User: The target is a nitroreductase family deazaflavin-dependent oxidoreductase from an Anaerolineales bacterium: MEQQLDEGLKQDRTIDITTIGRTTGAKRRIEIWFFNIDGRIYITGSPGTRGWYANMLANPKITFHLKCTVRGDIPGRAYPVTDTKERQRVLLAIFDELDGDRDLDMWITRSPLVEVDPCMDKVEIC

The starting binder is this nanobody, numbered sequentially like the target: QVQLQESGGGLVQPGGSLRLSCAASGFISNILGMRWYRQAPGEEREFVAFISLFDGYTNYADSVKGRFTISRDNGKNTLYLQMNSLKPEDTAVYFCVAKTPGGRRSWGQGTQVTVSS

The predicted pose of the binder on its target:
């Protein structure tokens, strides 16, 4: 189980996440991509506002729902990446995986970016 | 694994148009981006067009810019290449390619496009 979930975090990209609604407190489940950069898990989107990002800022507890190579629900916590140098490092690695020549300055300044810490061994810490 | 099947090739006169399709099946949820490549007889494979499935970013080879358009359907299962203002130099086998995590690429079998009078 845990080894299979770890493999999913390395191979998959399309997942569902459940966040807690900033305004309502209700669980919100959406489909999204994640990126595994040097063993660390990130979620980002094109420059602009995102409801999932606002939810994570208000309540960092999320659930990762793997649904492709491996199926499983992993509790986790979202940590916004706000440092410009770290945002640049992570976004460049994501762009390298995606290919293409995107406007890095726009993404560093205006894209949502979180690191997610999946609680693979115990849910209480998250 | 991802399986890709191209269609829509054929014979067309210079100045004409064709629309190529690429149907994707298998583990398609892991596809990061899709590309068209082409290969003329005796030549190496040449990049034609790219689309990111993450954010829709596109890029084209200079030789086809303004004439070719890459796109995909809302279901994300079919990739298209609209080819307008075709020239004899566009004659080639056109391949659909999908990139998955870890830098892996899956190739279709190709579809022949022939532009001649």
């Amino acid at each position: 189980m845990e080894q299979q979930l770890d493999e999913g975090l390395k191979q998959d990209r399309t997942i569902d996440i459940t966040t807690i609604g900033r305004t309502t407190g209700a669980k919100r489940r959406i489909e999204i991509w994640f990126f595994n950069i040097d063993g660390r898990i990130y979620i980002t989107g094109s420059p602009g506002t995102r409801g999932w990002y606002a939810n994570m800022l208000a309540n960092p507890k999320i659930t990762f729902h793997l649904k492709c190579t491996v199926r499983g629900d992993i509790p986790g916590r979202a940590y916004p990446v706000t440092d410009t140098k770290e945002r640049q490092r992570v976004l460049l690695a994501i762009f390298d995986e995606l290919d293409g020549d995107r406007d890095l300055d726009m993404w560093i300044t205006r894209s949502p970016l979180v690191e997610v810490d999946p609680c693979m061994d115990k849910v209480e810490i998250c | 694994q991802v399986q890709l099947q191209e269609s829509g090739g054929g014979l067309v006169q210079p100045g004409g148009s064709l629309r190529l399709s690429c149907a994707a099946s298998g583990f398609i949820s892991n596809i990061l981006g899709m590309r068209w490549y082409r290969q003329a007889p005796g030549e190496e494979r040449e990049f034609v067009a790219f689309i990111s499935l993450f954010d829709g970013y596109t890029n084209y080879a200079d030789s086809v810019k303004g004439r070719f358009t890459i796109s995909r359907d809302n279901g994300k299962n079919t990739l298209y290449l609209q080819m307008n203002s075709l020239k004899p130099e566009d004659t080639a086998v056109y391949f659909c390619v999908a990139k998955t995590p870890g830098g892996r690429r899956s190739w279709g079998q190709g579809t022949q496009v022939t532009v001649s009078s």

Expert: All structures and effects described here are a model's predictions, plausible but unmeasured.

User: The first trial is p.Phe54Leu. In CDR2, binder Phe54 nestles among target Trp33, Phe35, Thr44, Leu98 and Trp107. What consequence does this have for binding?

Expert: Predicted binding becomes much weaker, and no reliable pose emerges. Leucine probably cannot fill this largely hydrophobic pocket as the ring does.

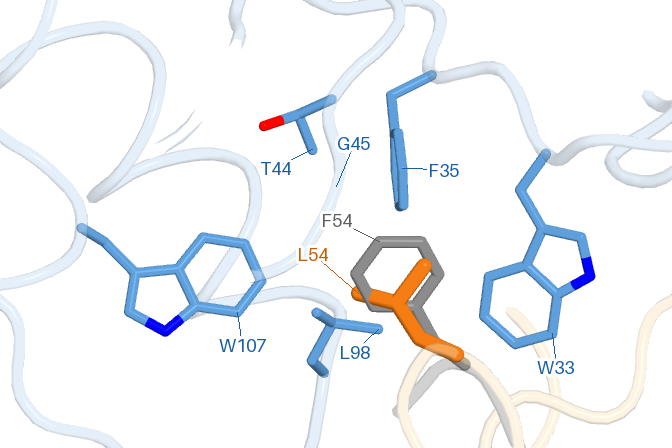
Binder p.Phe54Leu (old side chain gray, new orange) near target Trp33, Phe35 and Trp107 (blue). Dashes in these pictures mark polar contacts in a single prediction; a bond that most other predictions lack is treated as absent in the text.

User: Would you estimate that p.Phe54Ile, in the same pocket, strengthens, weakens or preserves binding?

Expert: It weakens it greatly, by this estimate, leaving the pose uncertain. Isoleucine is also hydrophobic, so the ring's size and flatness seem to matter.

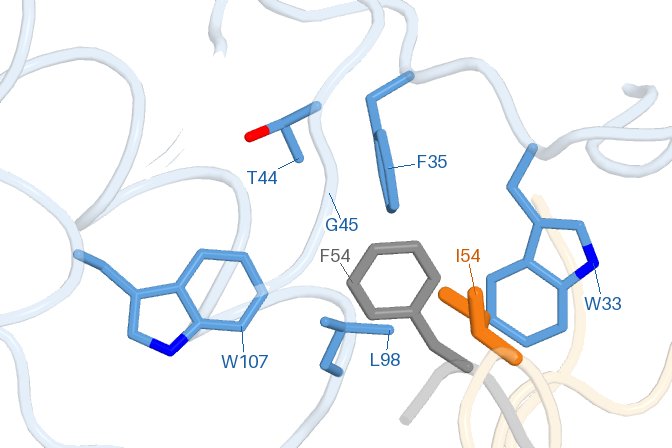
Binder p.Phe54Ile near target Trp33, Phe35 and Trp107.

User: Binder Ser52 hydrogen-bonds to target Arg102, and binder Leu53 rests against target Trp33. Statement: p.Ser52Phe/p.Leu53Phe would impair recognition. True?

Expert: True, predicted recognition is severely impaired, with no dependable pose. Lost hydrogen bonding or crowding could be responsible, but neither substitution is isolated.

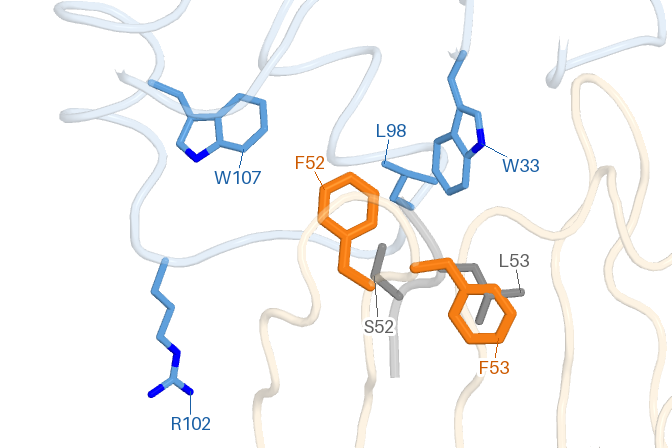
Binder p.Ser52Phe/p.Leu53Phe near target Trp33 and Arg102.

User: Binder Tyr57 lies against target Gly100, Asp101 and Arg102, hydrogen-bonding to the Asp101 backbone. Is p.Tyr57Ser worse at binding than the running best?

Expert: No, it is predicted to be better and becomes the running best. Serine only grazes target Arg102, while binder Phe50 gains contact with target Gly100. A smaller residue may let this target loop settle closer.

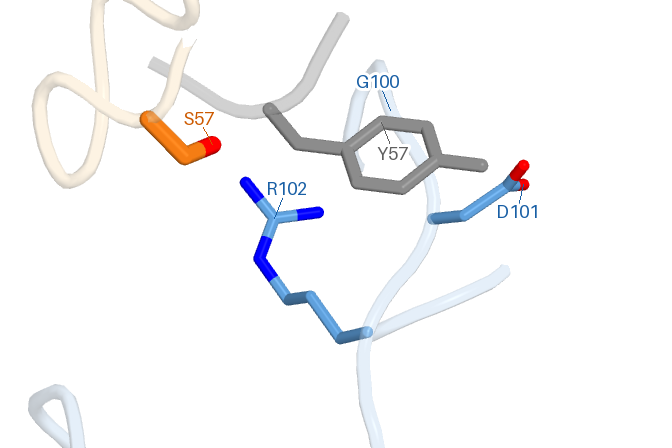
Binder p.Tyr57Ser near target Gly100, Asp101 and Arg102.

User: Binder Arg35, in CDR1, forms a salt bridge with target Asp99. Does p.Arg35Ser improve recognition?

Expert: No, predicted recognition worsens sharply, and the binder cannot be placed reliably. Serine probably lacks the reach and charge to complement this acidic loop.

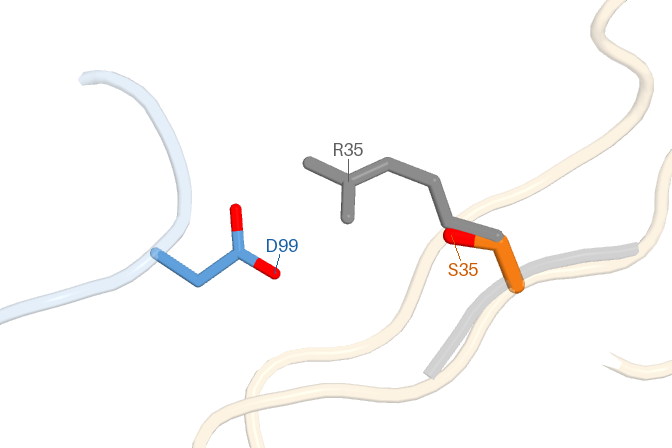
Binder p.Arg35Ser, overlaid on the earlier pose, near target Asp99.

User: Binder Pro101, in CDR3, has no lasting target contact. What does p.Pro101Lys do to binding?

Expert: Predicted binding becomes stronger, and the substitution joins p.Tyr57Ser in the running best. The lysine sits near target Arg13, another positive charge, so the contacts do not explain the gain.

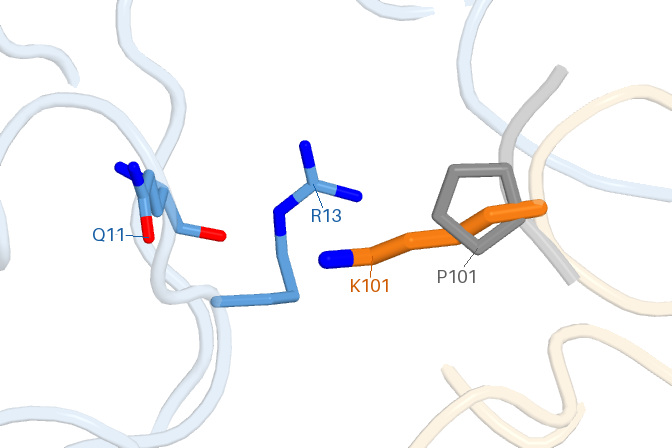
Binder p.Pro101Lys near target Gln11 and Arg13.

User: Binder Arg104, also in CDR3, makes no consistent contact. What is your best estimate for p.Arg104Glu?

Expert: It roughly preserves binding, by this estimate, and is not kept. Glutamate finds no target partner either, which may be why reversing the charge matters little.

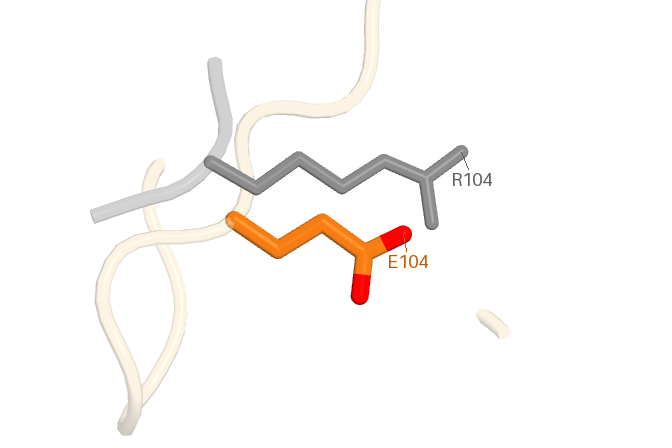
Binder p.Arg104Glu, with no target residue close enough to draw.

User: In the running best, binder Phe54 still touches target Trp33, Phe35, Thr44, Leu98 and Trp107. Statement: p.Phe54Ile would impair recognition here. True?

Expert: True, modelled recognition is greatly impaired, with no trustworthy pose. The two retained substitutions apparently cannot compensate for losing the ring.

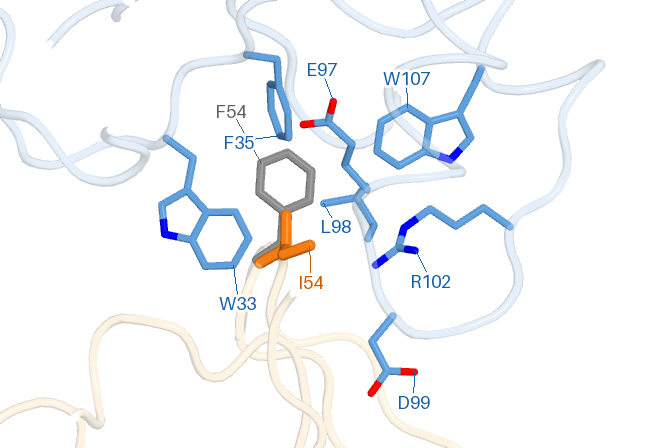
Binder p.Phe54Ile, overlaid on the earlier pose, near target Trp33, Leu98 and Trp107.

User: Is p.Phe54Leu, replacing that same ring, worse at binding than the running best?

Expert: Yes, it is predicted to be far worse, and its placement is again unresolved. Both aliphatic replacements fare poorly in both backgrounds, suggesting that the pocket favors aromatic packing.

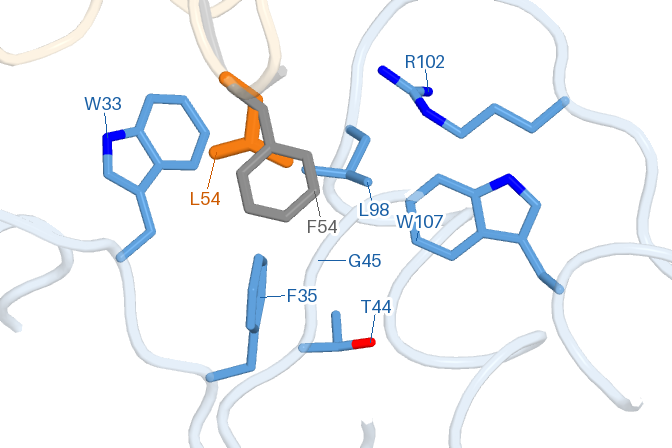
Binder p.Phe54Leu, overlaid on the earlier pose, near target Trp33, Phe35 and Trp107.

User: Binder Ile31 brushes target Trp33, and binder Leu53 packs against it. Does p.Ile31Leu/p.Leu53Ile confer improved recognition?

Expert: No, predicted recognition worsens. Both new residues meet target Trp33 much as before, so the contacts offer no explanation, and neither substitution can be singled out.

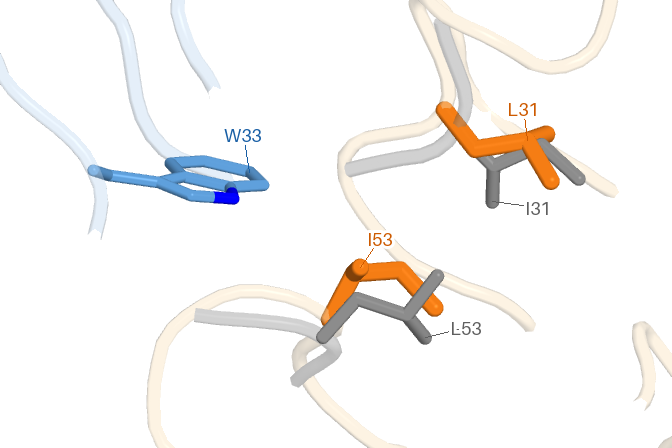
Binder p.Ile31Leu/p.Leu53Ile near target Trp33.

User: Binder Phe50, in CDR2, lies against target Asp99 and Gly100. What consequence does p.Phe50Leu have?

Expert: Computed binding becomes much weaker. Leucine keeps both contacts, binder Asn59 gains a hydrogen bond to target Asp101, and binder Lys101 packs against target Arg13. These contacts do not account for the loss; perhaps a flat ring supports the loop better.

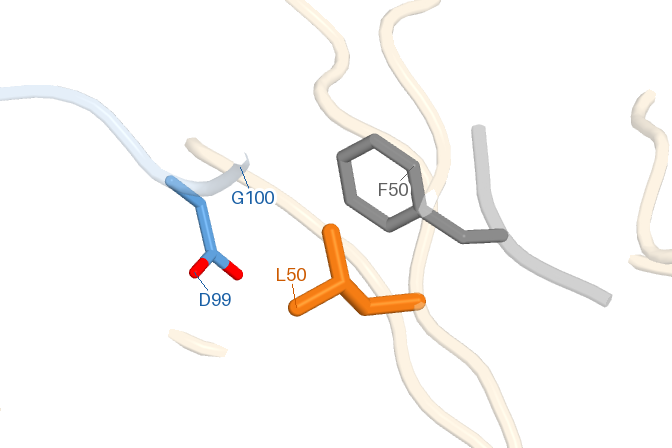
Binder p.Phe50Leu near target Asp99 and Gly100.

User: Binder Ser52 hydrogen-bonds to target Arg102, and binder Phe54 fills the hydrophobic pocket. Would p.Ser52Asp/p.Phe54Trp strengthen, weaken or preserve binding?

Expert: It is expected to weaken it greatly. Aspartate forms a salt bridge with target Arg102, while tryptophan loses target Phe35 and reaches Gly45 and Arg102. New contacts appear elsewhere, but binder Lys99 loses its salt bridge to target Asp99. The larger ring may shift the interface, although either substitution could be responsible.

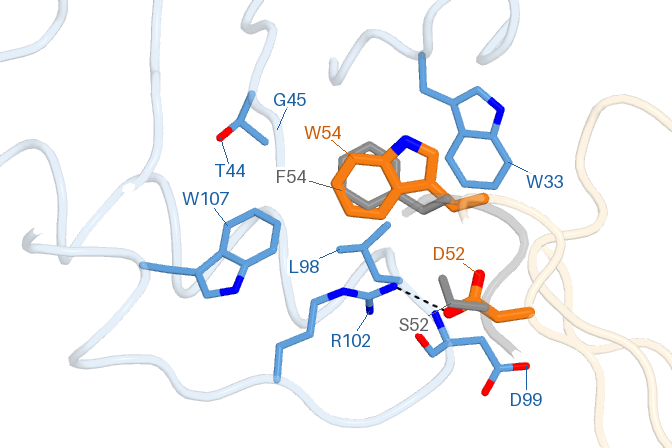
Binder p.Ser52Asp/p.Phe54Trp near target Trp33, Arg102 and Trp107.

User: Binder Gly33, in CDR1, just reaches target Asp99. Statement: p.Gly33Pro would impair recognition. True?

Expert: True, predicted recognition suffers badly, and no convincing pose emerges. Proline restricts the backbone and removes its amide hydrogen, which may distort CDR1.

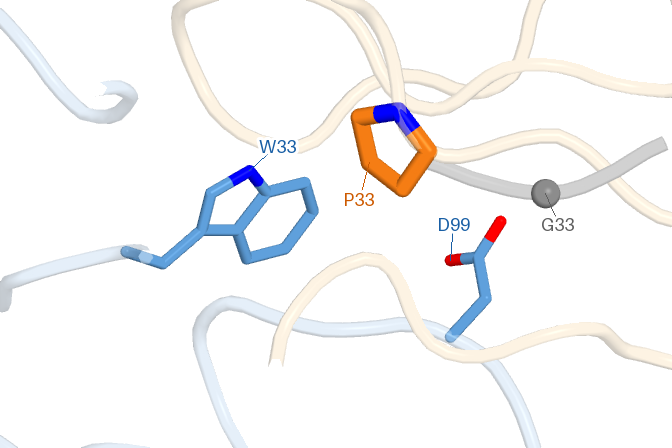
Binder p.Gly33Pro near target Trp33 and Asp99.

User: Binder Arg35 pairs with target Asp99, and binder Phe50 contacts target Asp99 and Gly100. Is p.Arg35Tyr/p.Phe50Trp worse than the running best?

Expert: Yes, predicted binding is far worse. Tyrosine replaces the salt bridge with a hydrogen bond, and tryptophan keeps both packing partners. Lost charge or added bulk might hurt; this trial cannot separate them.

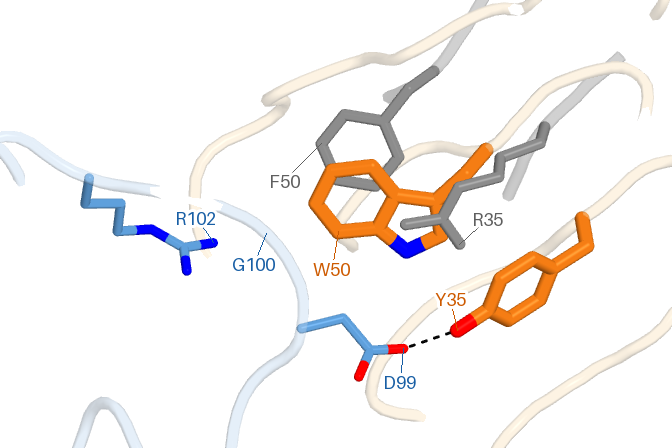
Binder p.Arg35Tyr/p.Phe50Trp near target Asp99 and Gly100.

User: Binder Leu32, in CDR1, leans on target Trp33. Does p.Leu32Phe improve recognition?

Expert: No, modelled recognition worsens. The ring touches target Arg13, Trp33, Glu97 and Leu98, and hydrogen bonds to target Arg13 and Arg102 appear elsewhere. The added contacts leave the decline unexplained, though the ring may fit awkwardly.

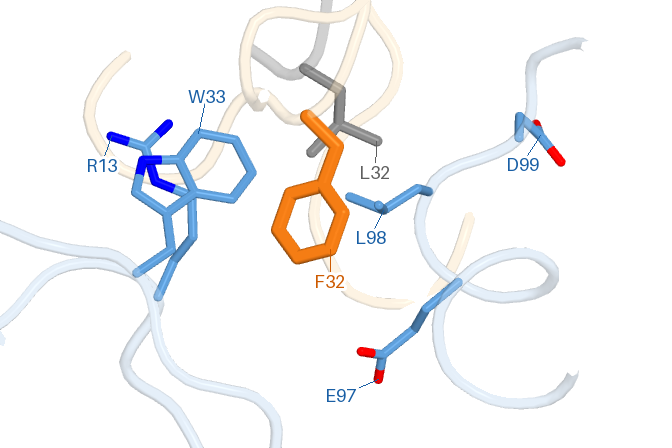
Binder p.Leu32Phe near target Arg13, Trp33, Glu97 and Leu98.

User: Binder Gly33 skims target Asp99, while binder Arg105, in CDR3, has no stable target contact. What does p.Gly33Asn/p.Arg105Glu do to binding?

Expert: Predicted binding becomes stronger, and both substitutions are kept. Binder Asn33 hydrogen-bonds to target Asp99 and the backbone of target Leu98, while binder Glu105 has no steady partner. Target Arg13 gains backbone hydrogen bonds with binder Ser29 and Ile31, plus packing with binder Leu32. Binder Arg35 loses its salt bridge to target Asp99, so that pairing seems dispensable here. Asparagine's bonds plausibly help, but neither substitution is tested alone.

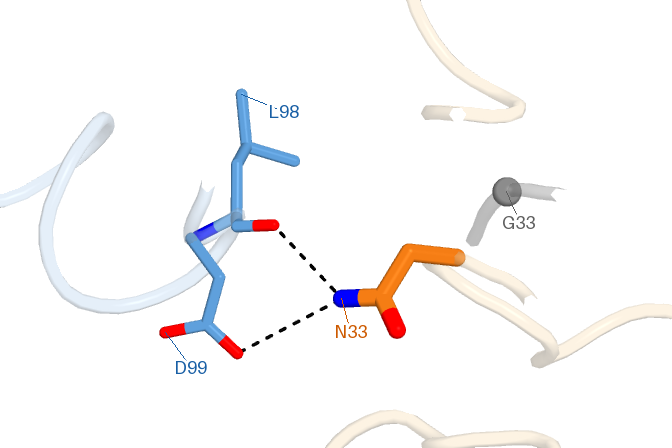
Binder p.Gly33Asn near target Leu98 and Asp99.

User: Which design is best overall?

Expert: The design carrying p.Gly33Asn/p.Tyr57Ser/p.Pro101Lys/p.Arg105Glu has a confidently modelled interface and is predicted to bind far better than the start: QVQLQESGGGLVQPGGSLRLSCAASGFISNILNMRWYRQAPGEEREFVAFISLFDGSTNYADSVKGRFTISRDNGKNTLYLQMNSLKPEDTAVYFCVAKTKGGRESWGQGTQVTVSS

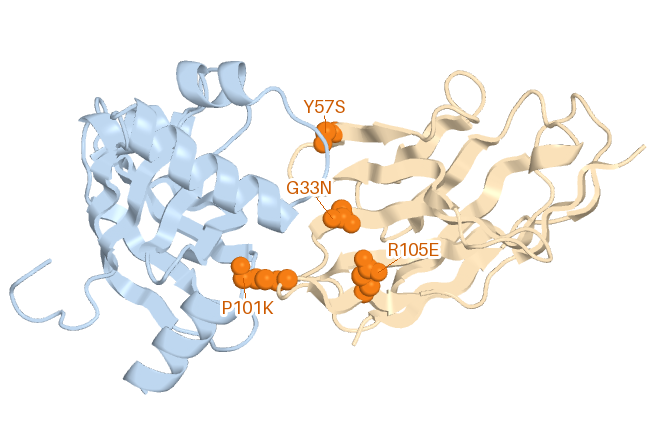
The final complex, with target pale blue, binder pale orange and substituted side chains as orange spheres.

User: What does this target want from a binder?

Expert: The predictions favor phenylalanine at binder position 54, in the pocket lined by target Trp33, Phe35, Thr44, Leu98 and Trp107, with binder Leu32 and Leu53 also against target Trp33.

Along the target loop from Asp99 to Arg102, they favor binder Phe50 for packing and polar partners around it. Binder Asn33 and Lys99 engage target Asp99, while binder Ser52, Asp55 and the small Ser57 engage target Arg102. Lysine is favored at binder position 101, which forms a salt bridge with target Glu97 in the final model. Binder Arg35 seems worth retaining even without its bridge.

In the binder, the predictions disfavor leucine or isoleucine at 54, leucine at 50, proline at 33, serine at 35 and phenylalanine at 32. Bulkier aromatics at 50 and 52 to 54 also fare poorly, though only in paired substitutions. Fit appears to matter more than extra contacts.